Interface edits in a minibinder modelled against an Acinetobacter DUF2059 protein

The target was a DUF2059 domain-containing protein from Acinetobacter gerneri, possibly only one domain of it. Its site was mostly helical, with nonpolar and aromatic side chains alongside a lysine-rich loop. A 66-residue minibinder lay against it, chiefly through its third helix. Every structure and outcome here came from computational prediction, and none from an assay.

Target sequence: MHFYKKMMALLGSTLIGVNVWATPVNSSTAEKYFIYQDLNNKIQLKKVDPKNFQDYAVGKVEKKSQGLVVSEDSRTKATAEIRDLYRDFVLSKLTAIQTNTIDIYKQEFLKQQTEETVKSQLDFYQTPAGKSVLSKQLKKQEFMQNLSKEIPVLISQQDDFQNQLKNALANGAYQ

Starting binder: MLEEVEKKFEKFQKNPQKYTEEEIMELLKEYMQAASITKDKKDWKKLIAMILVVLAALILKILANN

Predicted starting complex, target first:
Amino acid sequence: MHFYKKMMALLGSTLIGVNVWATPVNSSTAEKYFIYQDLNNKIQLKKVDPKNFQDYAVGKVEKKSQGLVVSEDSRTKATAEIRDLYRDFVLSKLTAIQTNTIDIYKQEFLKQQTEETVKSQLDFYQTPAGKSVLSKQLKKQEFMQNLSKEIPVLISQQDDFQNQLKNALANGAYQ
Amino acid sequence: MLEEVEKKFEKFQKNPQKYTEEEIMELLKEYMQAASITKDKKDWKKLIAMILVVLAALILKILANN
């Protein structure tokens, strides 16, 4: 089994990786393919409920204000700043996961294809059989693999965020 | 399958703060497994959206617990 995998990789690399012989995918042709494959549509992060960021920010401010006399205006300002820190960190990381996964797939696709192979696939997708294949086609392996790699990285970046949060508390309404 | 996942997700969304970090991690793993075996493109997109919401809650829980 290992031999066949190496043989297929070698043949594919020889046929696809020869840039002098193969016509690279034209950018307009690639974009049509990505539209057919639904690779330009991002999953909307609006469904991440902003109330969650607010609720955690309220809890953090409440904890830090125990035993202190803090004005309502100071509480409101600190809560808004901490909410925005939570939101910005979480949403930026989620956006990066989606963007990186899509870009990795697009890059791997372009390396493995030629202008001619993509045009043939586009022609096929215009047939009833091709449209049926499109409704079932999914590049989920690359997404799941990238997501699995990114979760530990996100968790490990917590220390930098906690320093930013501490600074926001020190510079904002609390000291 | 998707119906069961959606019901569990709706329950989670009503009060995500009641879930422990471990419970959120298990929910995330369950949804990632469901997505890995889903063949329908529209269903897969729904699952990924739910995964991202659960992941957001996990990150928040970890950040808030420090």

Each mutant carried two edits to the binder and was compared with the parent, meaning the best design up to that point.

The first mutant combined W44->Y and I62->D in helix 3. W44 had rested against target L138, K140 and F143, and I62 against target I155. Computed binding went down sharply, and no reliable bound structure emerged. A smaller ring and a charge beside an isoleucine could each have weakened nonpolar packing.

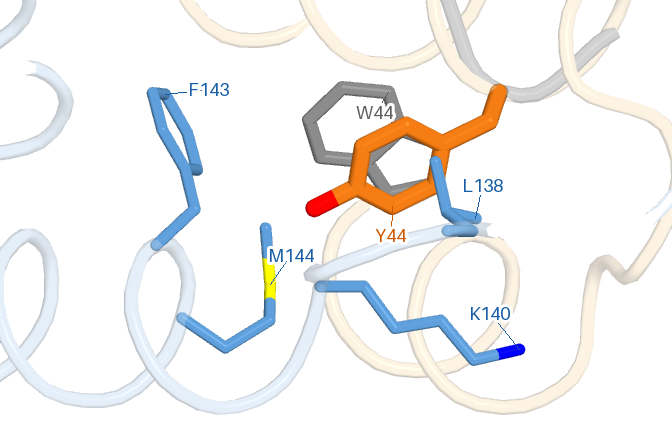
W44->Y overlaid on the parent's pose near target L138, K140 and F143, with the old side chain gray, the new one orange and target residues blue. Each close-up shows one of several predicted models, with close polar atoms joined by dashes; the text goes by what most predictions agree on, which may be fewer bonds.

D40->M changed a loop residue that only grazed target K136, while L52->F changed a helix 3 leucine that met target I43, L45 and Q98. The mutant scored far below the parent and could not be placed with confidence. Since D40 had contributed little contact, a poorly fitting ring at 52 was the likelier cause.

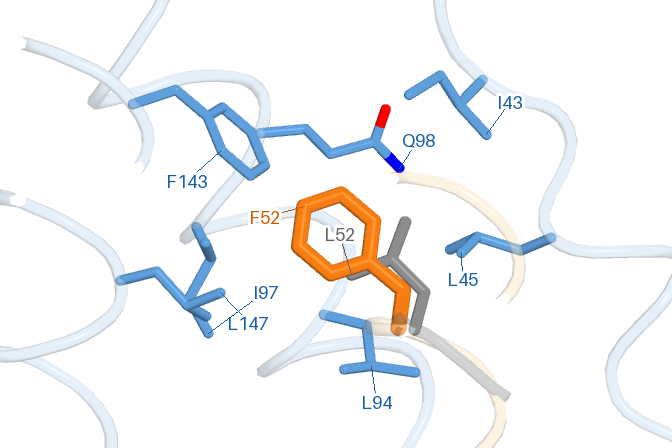
L52->F overlaid on the parent's pose, among target I43, L45, L94 and Q98.

T38->S was paired with L60->F. The backbone of loop residue T38 had hydrogen-bonded to target K140, and L60 had sat among target N52, F53, Y56 and Y86. The result was a large drop in computed binding, with the binder's position left uncertain. Serine could in principle keep a backbone bond, so crowding of phenylalanine among the target's rings seemed more plausible.

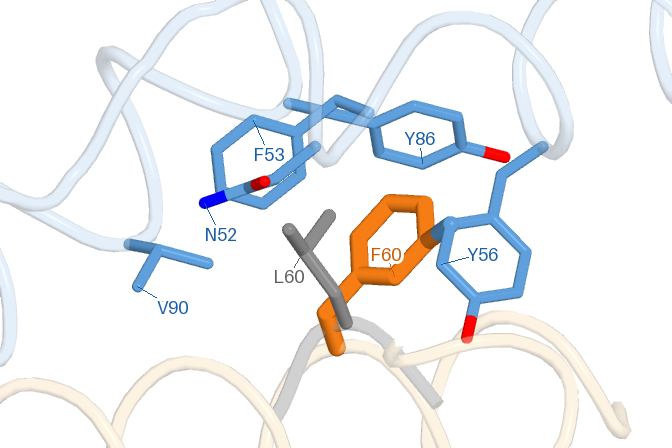
L60->F beside target N52, F53, Y56, Y86 and V90.

The neighbouring edits L55->N and A56->E replaced helix 3 residues that had touched target L94 and I151, and target V48, respectively. This mutant scored well below the parent and yielded no trustworthy complex. Both edits put polar groups against nonpolar surface, where shedding water would probably have gone uncompensated.

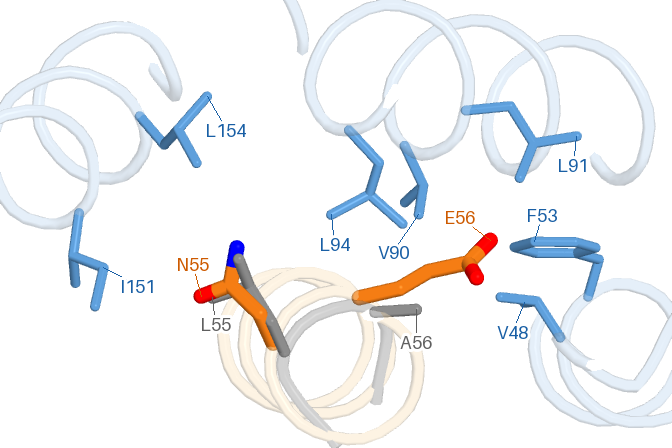
L55->N and A56->E overlaid on the parent's pose, near target V48, L94 and I151.

L52->F returned alongside L55->H, altering the leucines that faced target I43, L45 and Q98, and target L94 and I151. Computed binding fell steeply, and the model settled on no dependable arrangement. Two rigid rings, one of them polar, may have fitted badly where branched aliphatic chains had lain.

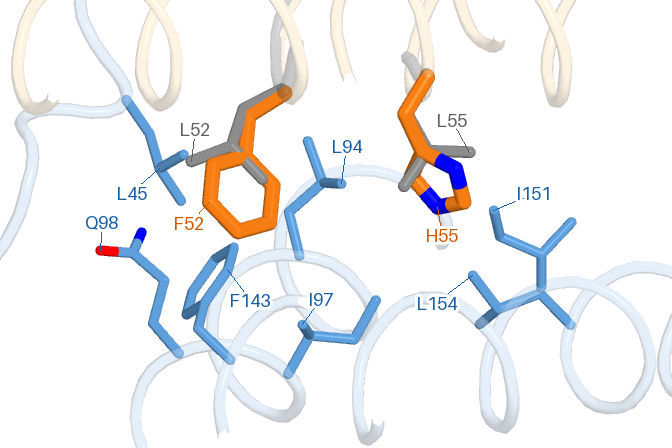
L52->F and L55->H overlaid on the parent's pose, near target L45, L94, Q98 and I151.

L52->M came with V53->S. The leucine had contacted target I43, L45 and Q98, and the valine target K47 and V48. The mutant scored above the parent and took its place. M52 kept target L45 and Q98, while S53 retained the valine's contacts and added a hydrogen bond to the backbone of target K47. Binder F9 and M50 also reached that lysine, although binder K41 lost its bond to the backbone of target L134. A flexible nonpolar chain and a small hydroxyl plausibly suited the edge of the target loop, but their effects were not separated.

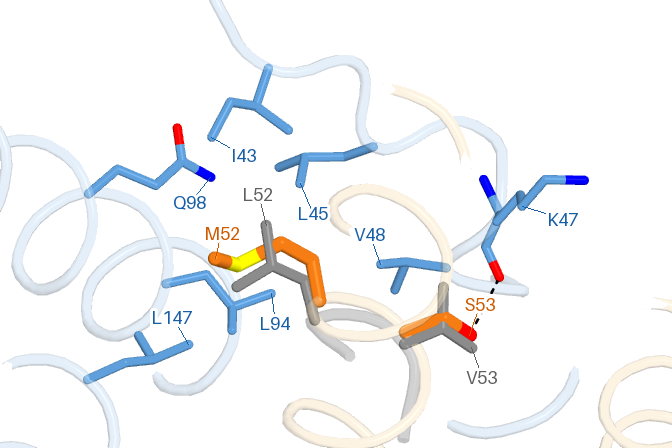
L52->M and V53->S with target L45, K47, V48 and Q98.

In helix 2, M32->F and A35->V altered two residues lying on target M144, with M32 also reaching target L147 and S148. Computed binding went down by a wide margin. F32 lost target L147, whereas V35 gained packing and a backbone hydrogen bond with target K140. The ring perhaps followed the target helix less well than methionine had.

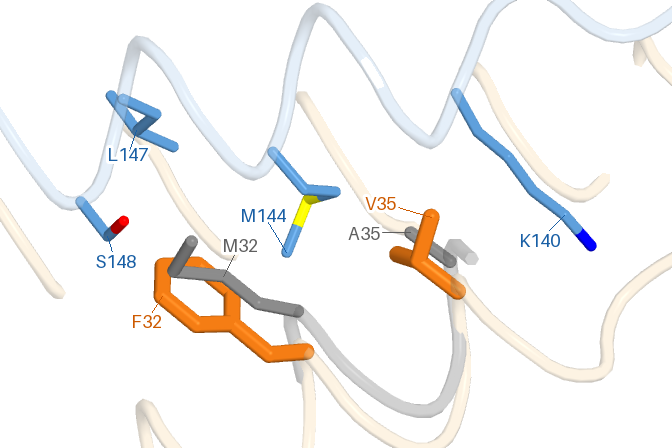
M32->F and A35->V against target K140, M144, L147 and S148.

K41->L and I59->K lay far apart along helix 3, where K41 had touched target D38 and I59 had covered target F89 and V90. The mutant came in far below the parent, without a credible binding position. Removing a positive charge near an aspartate and adding one to a hydrophobic patch were both potentially costly.

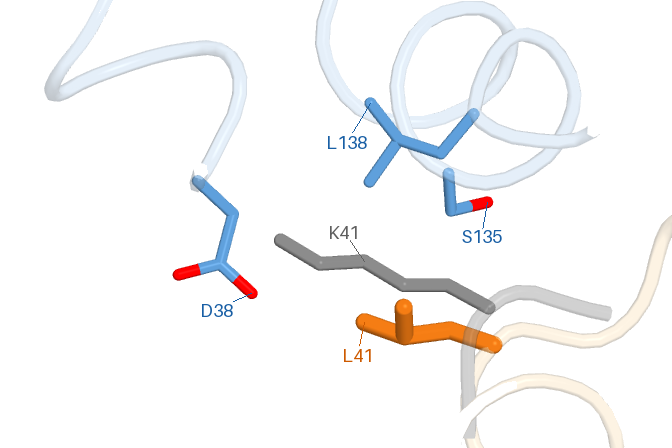
K41->L overlaid on the parent's pose, near target D38, S135 and L138.

K45->R and I51->P also fell within helix 3. K45 had formed a salt bridge with target D38, and I51 had only brushed target M144 and L147. A large loss of computed binding followed, and the complex was not confidently modelled. Arginine preserved the charge, so suspicion fell on proline, which lacks the backbone NH needed in mid-helix.

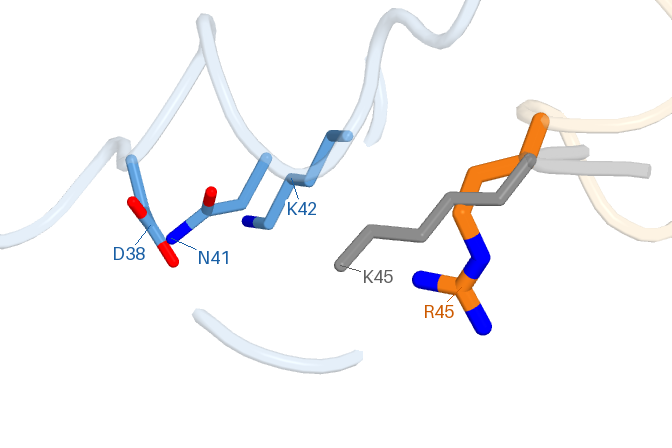
K45->R near target D38, N41 and K42.

A35->V was next combined with S53->D. A35 had lain on target M144, and S53 had touched target K47 and V48 and bonded to the K47 backbone. The mutant scored below the parent. V35 shifted to target K140, D53 touched only target K46, and binder F9, Q13 and M50 all lost target K47. Despite the nearby lysines, aspartate may have been a poor substitute because it could not donate serine's hydrogen bond.

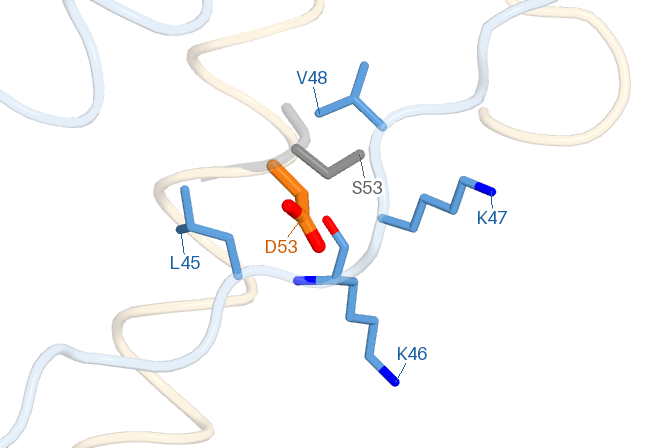
S53->D beside target L45, K46, K47 and V48.

K41->R and K45->R changed two lysines facing target D38, the first through packing and the second through a salt bridge. Computed binding went up, and this mutant became the parent, carrying M52 and S53 forward. R41 hydrogen-bonded to the backbone of target Q37 and lay against target S135 and L138. R45 kept the salt bridge and added packing on target D38. Elsewhere, binder Q17 gained a hydrogen bond to target D55, while binder I48 lost target F143. Arginine's broad guanidinium group probably offered more surface and bonding options at the same charge. The pair's success also pointed to proline as the earlier problem.

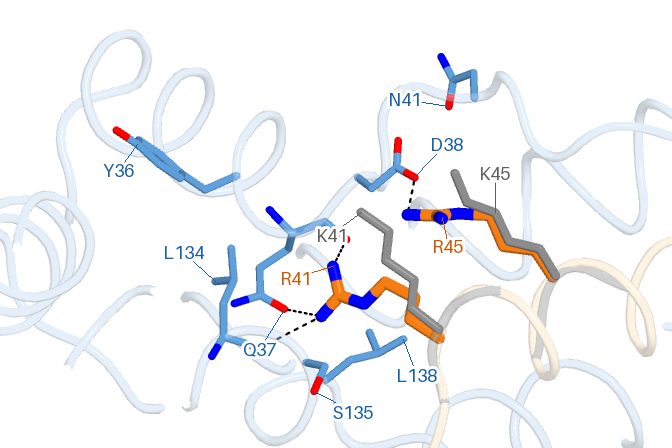
K41->R and K45->R with target Q37, D38, L134, S135 and L138.

M32->S and R41->A shortened two long side chains. M32 had spanned target M144, L147, S148 and I151, and R41 had engaged target Q37, S135 and L138. The mutant scored much lower than the parent. S32 reached only target M144, and A41 made no lasting contact, so lost coverage at both positions was the likely explanation.

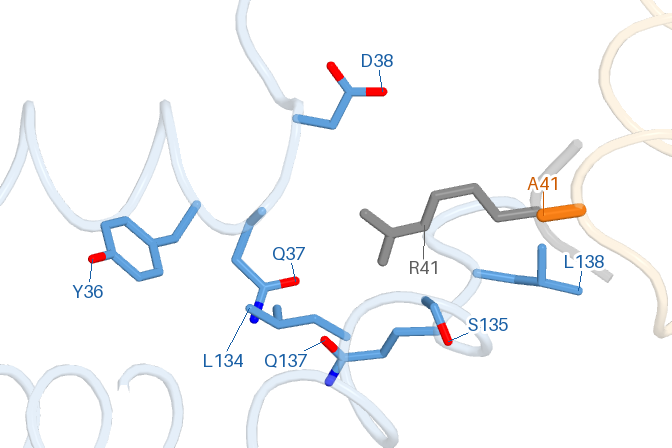
R41->A near target Q37, D38, S135 and L138.

Q17->R was tested with M50->F. Q17, in a loop, had hydrogen-bonded to target D55 and touched target Y56, while M50 in helix 3 had leaned on target K46. Computed binding went down. R17 touched both of glutamine's partners but made neither a hydrogen bond nor a salt bridge, and F50 moved to target K47. Geometry may have mattered more than complementary charge at position 17.

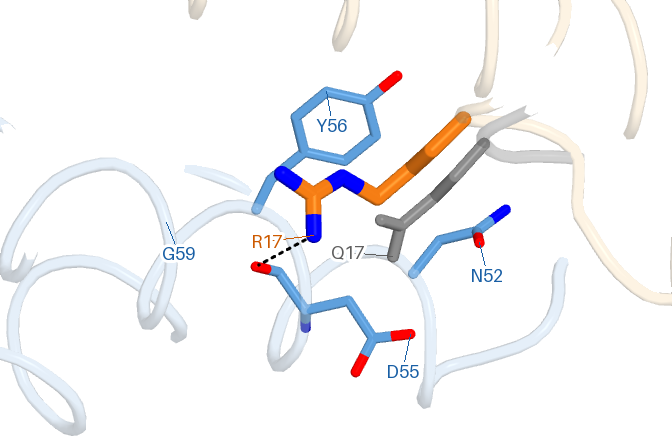
Q17->R with target N52, D55 and Y56.

S36->F replaced a helix 2 serine that met target Q141 and M144, and A57->E a helix 3 alanine with no consistent target contact. The mutant scored far beneath the parent. F36 packed against target M144 and Q145 and made a backbone bond to target K140, and E57 bonded to target N52. However, binder K39 lost its backbone bond to target K140, and binder R41 its bond to target Q37. The added bulk may have displaced these neighbours.

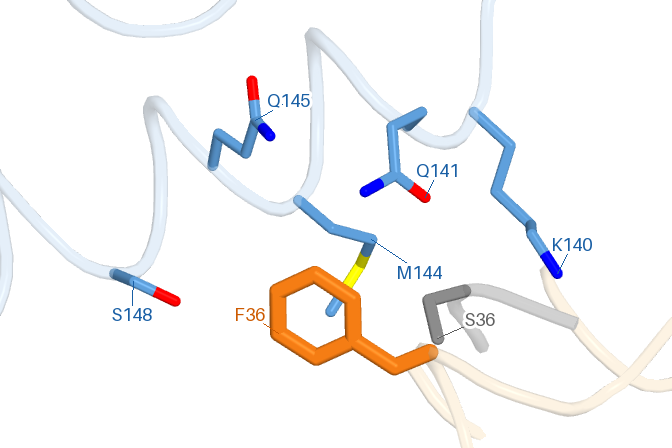
S36->F beside target K140, Q141, M144 and Q145.

M50->D and N66->T altered the methionine on target K46 and the C-terminal asparagine, which had hydrogen-bonded to target K60 and Q158. Computed binding dropped substantially. D50 found no stable partner despite the lysine nearby. T66 kept the bond to target Q158 and touched target Q162, but lost the backbone bond to target K60. Either lost contact could have contributed.

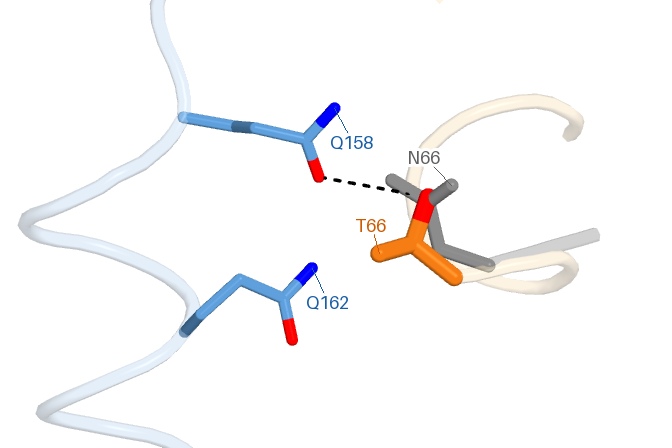
N66->T with target Q158 and Q162.

Q17->K accompanied M52->Y. Q17 had engaged target D55 and Y56, and M52, in this parent, target L45 and L94. The mutant scored lower than the parent. K17 kept only target Y56, while Y52 met target I43, L45 and Q98 but not L94. As with arginine at 17, the missing bond to target D55 may have mattered, and so may the ring's fit at 52.

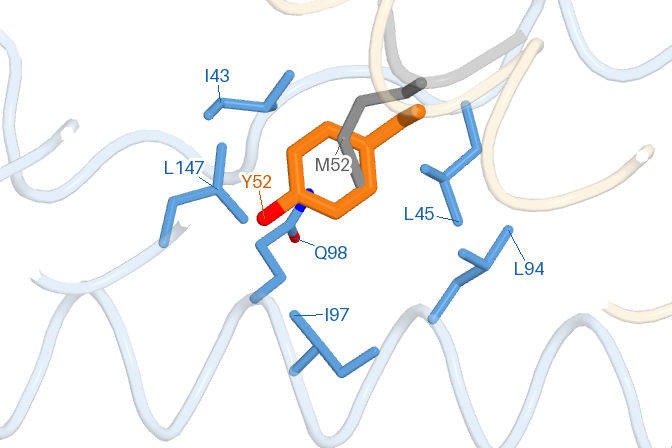
M52->Y among target I43, L45, L94, I97 and Q98.

M52->H and L63->Y changed helix 3 residues that had packed against target L45 and L94, and target Y86, F89 and F161, respectively. Computed binding went down heavily. The binder adopted a different pose, with H52 on target F3 and Y63 on target K42, I43 and M144. Polar rings at two hydrophobic positions probably made the original arrangement less favorable.

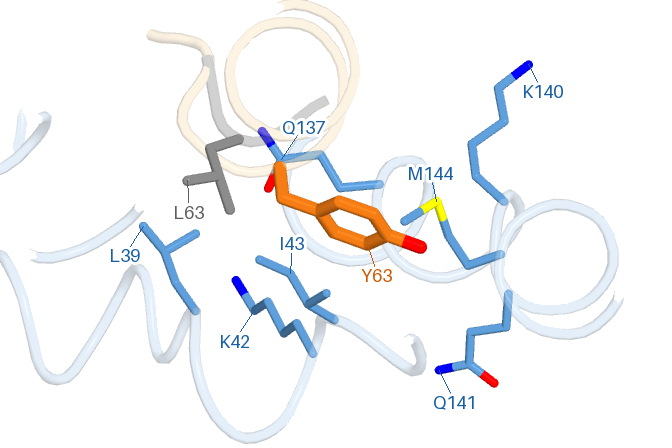
L63->Y with the parent overlaid on the new pose, near target K42, I43 and M144.

The best design overall carried K41->R, K45->R, L52->M and V53->S. It scored far above the starting binder, and its interface was predicted with confidence.

Final binder: MLEEVEKKFEKFQKNPQKYTEEEIMELLKEYMQAASITKDRKDWRKLIAMIMSVLAALILKILANN

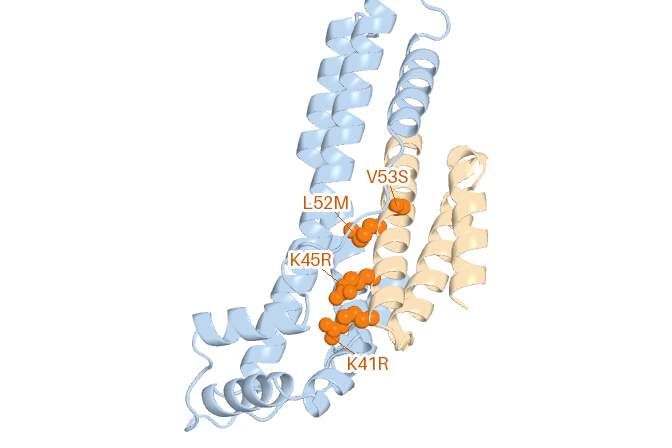
The final complex, with the target pale blue, the binder pale orange and side chains differing from the start as orange spheres.

The predictions favored an intact third helix with a largely aliphatic face: binder I48 on target I43 and M144, M52 on target L45 and L94, L55 on target L94, I97 and I151, and I59, L60 and L63 against the aromatic region of target F53, Y56, Y86, F89 and F161. Binder W44 supplied a large ring against target L138, K140 and F143, and binder M32 a long, flexible chain along target M144 to I151.

Around this core, the predictions favored well-placed hydrogen bonds: arginines at binder 41 and 45 near target Q37 and D38, serine at 53 against the target loop backbone (K46 in the final model), glutamine at 17 for target D55, and asparagine at 66 for target K60 and Q158. They disfavored mutants with rings at binder 32, 36, 50, 52, 60 or 63, polar or charged groups on the hydrophobic face, truncation at 32 and 41, or proline within helix 3. Charges newly placed near an opposite target charge, at binder 17, 50 and 53, formed no salt bridges. Because edits always came in pairs, each single-position preference remained an inference.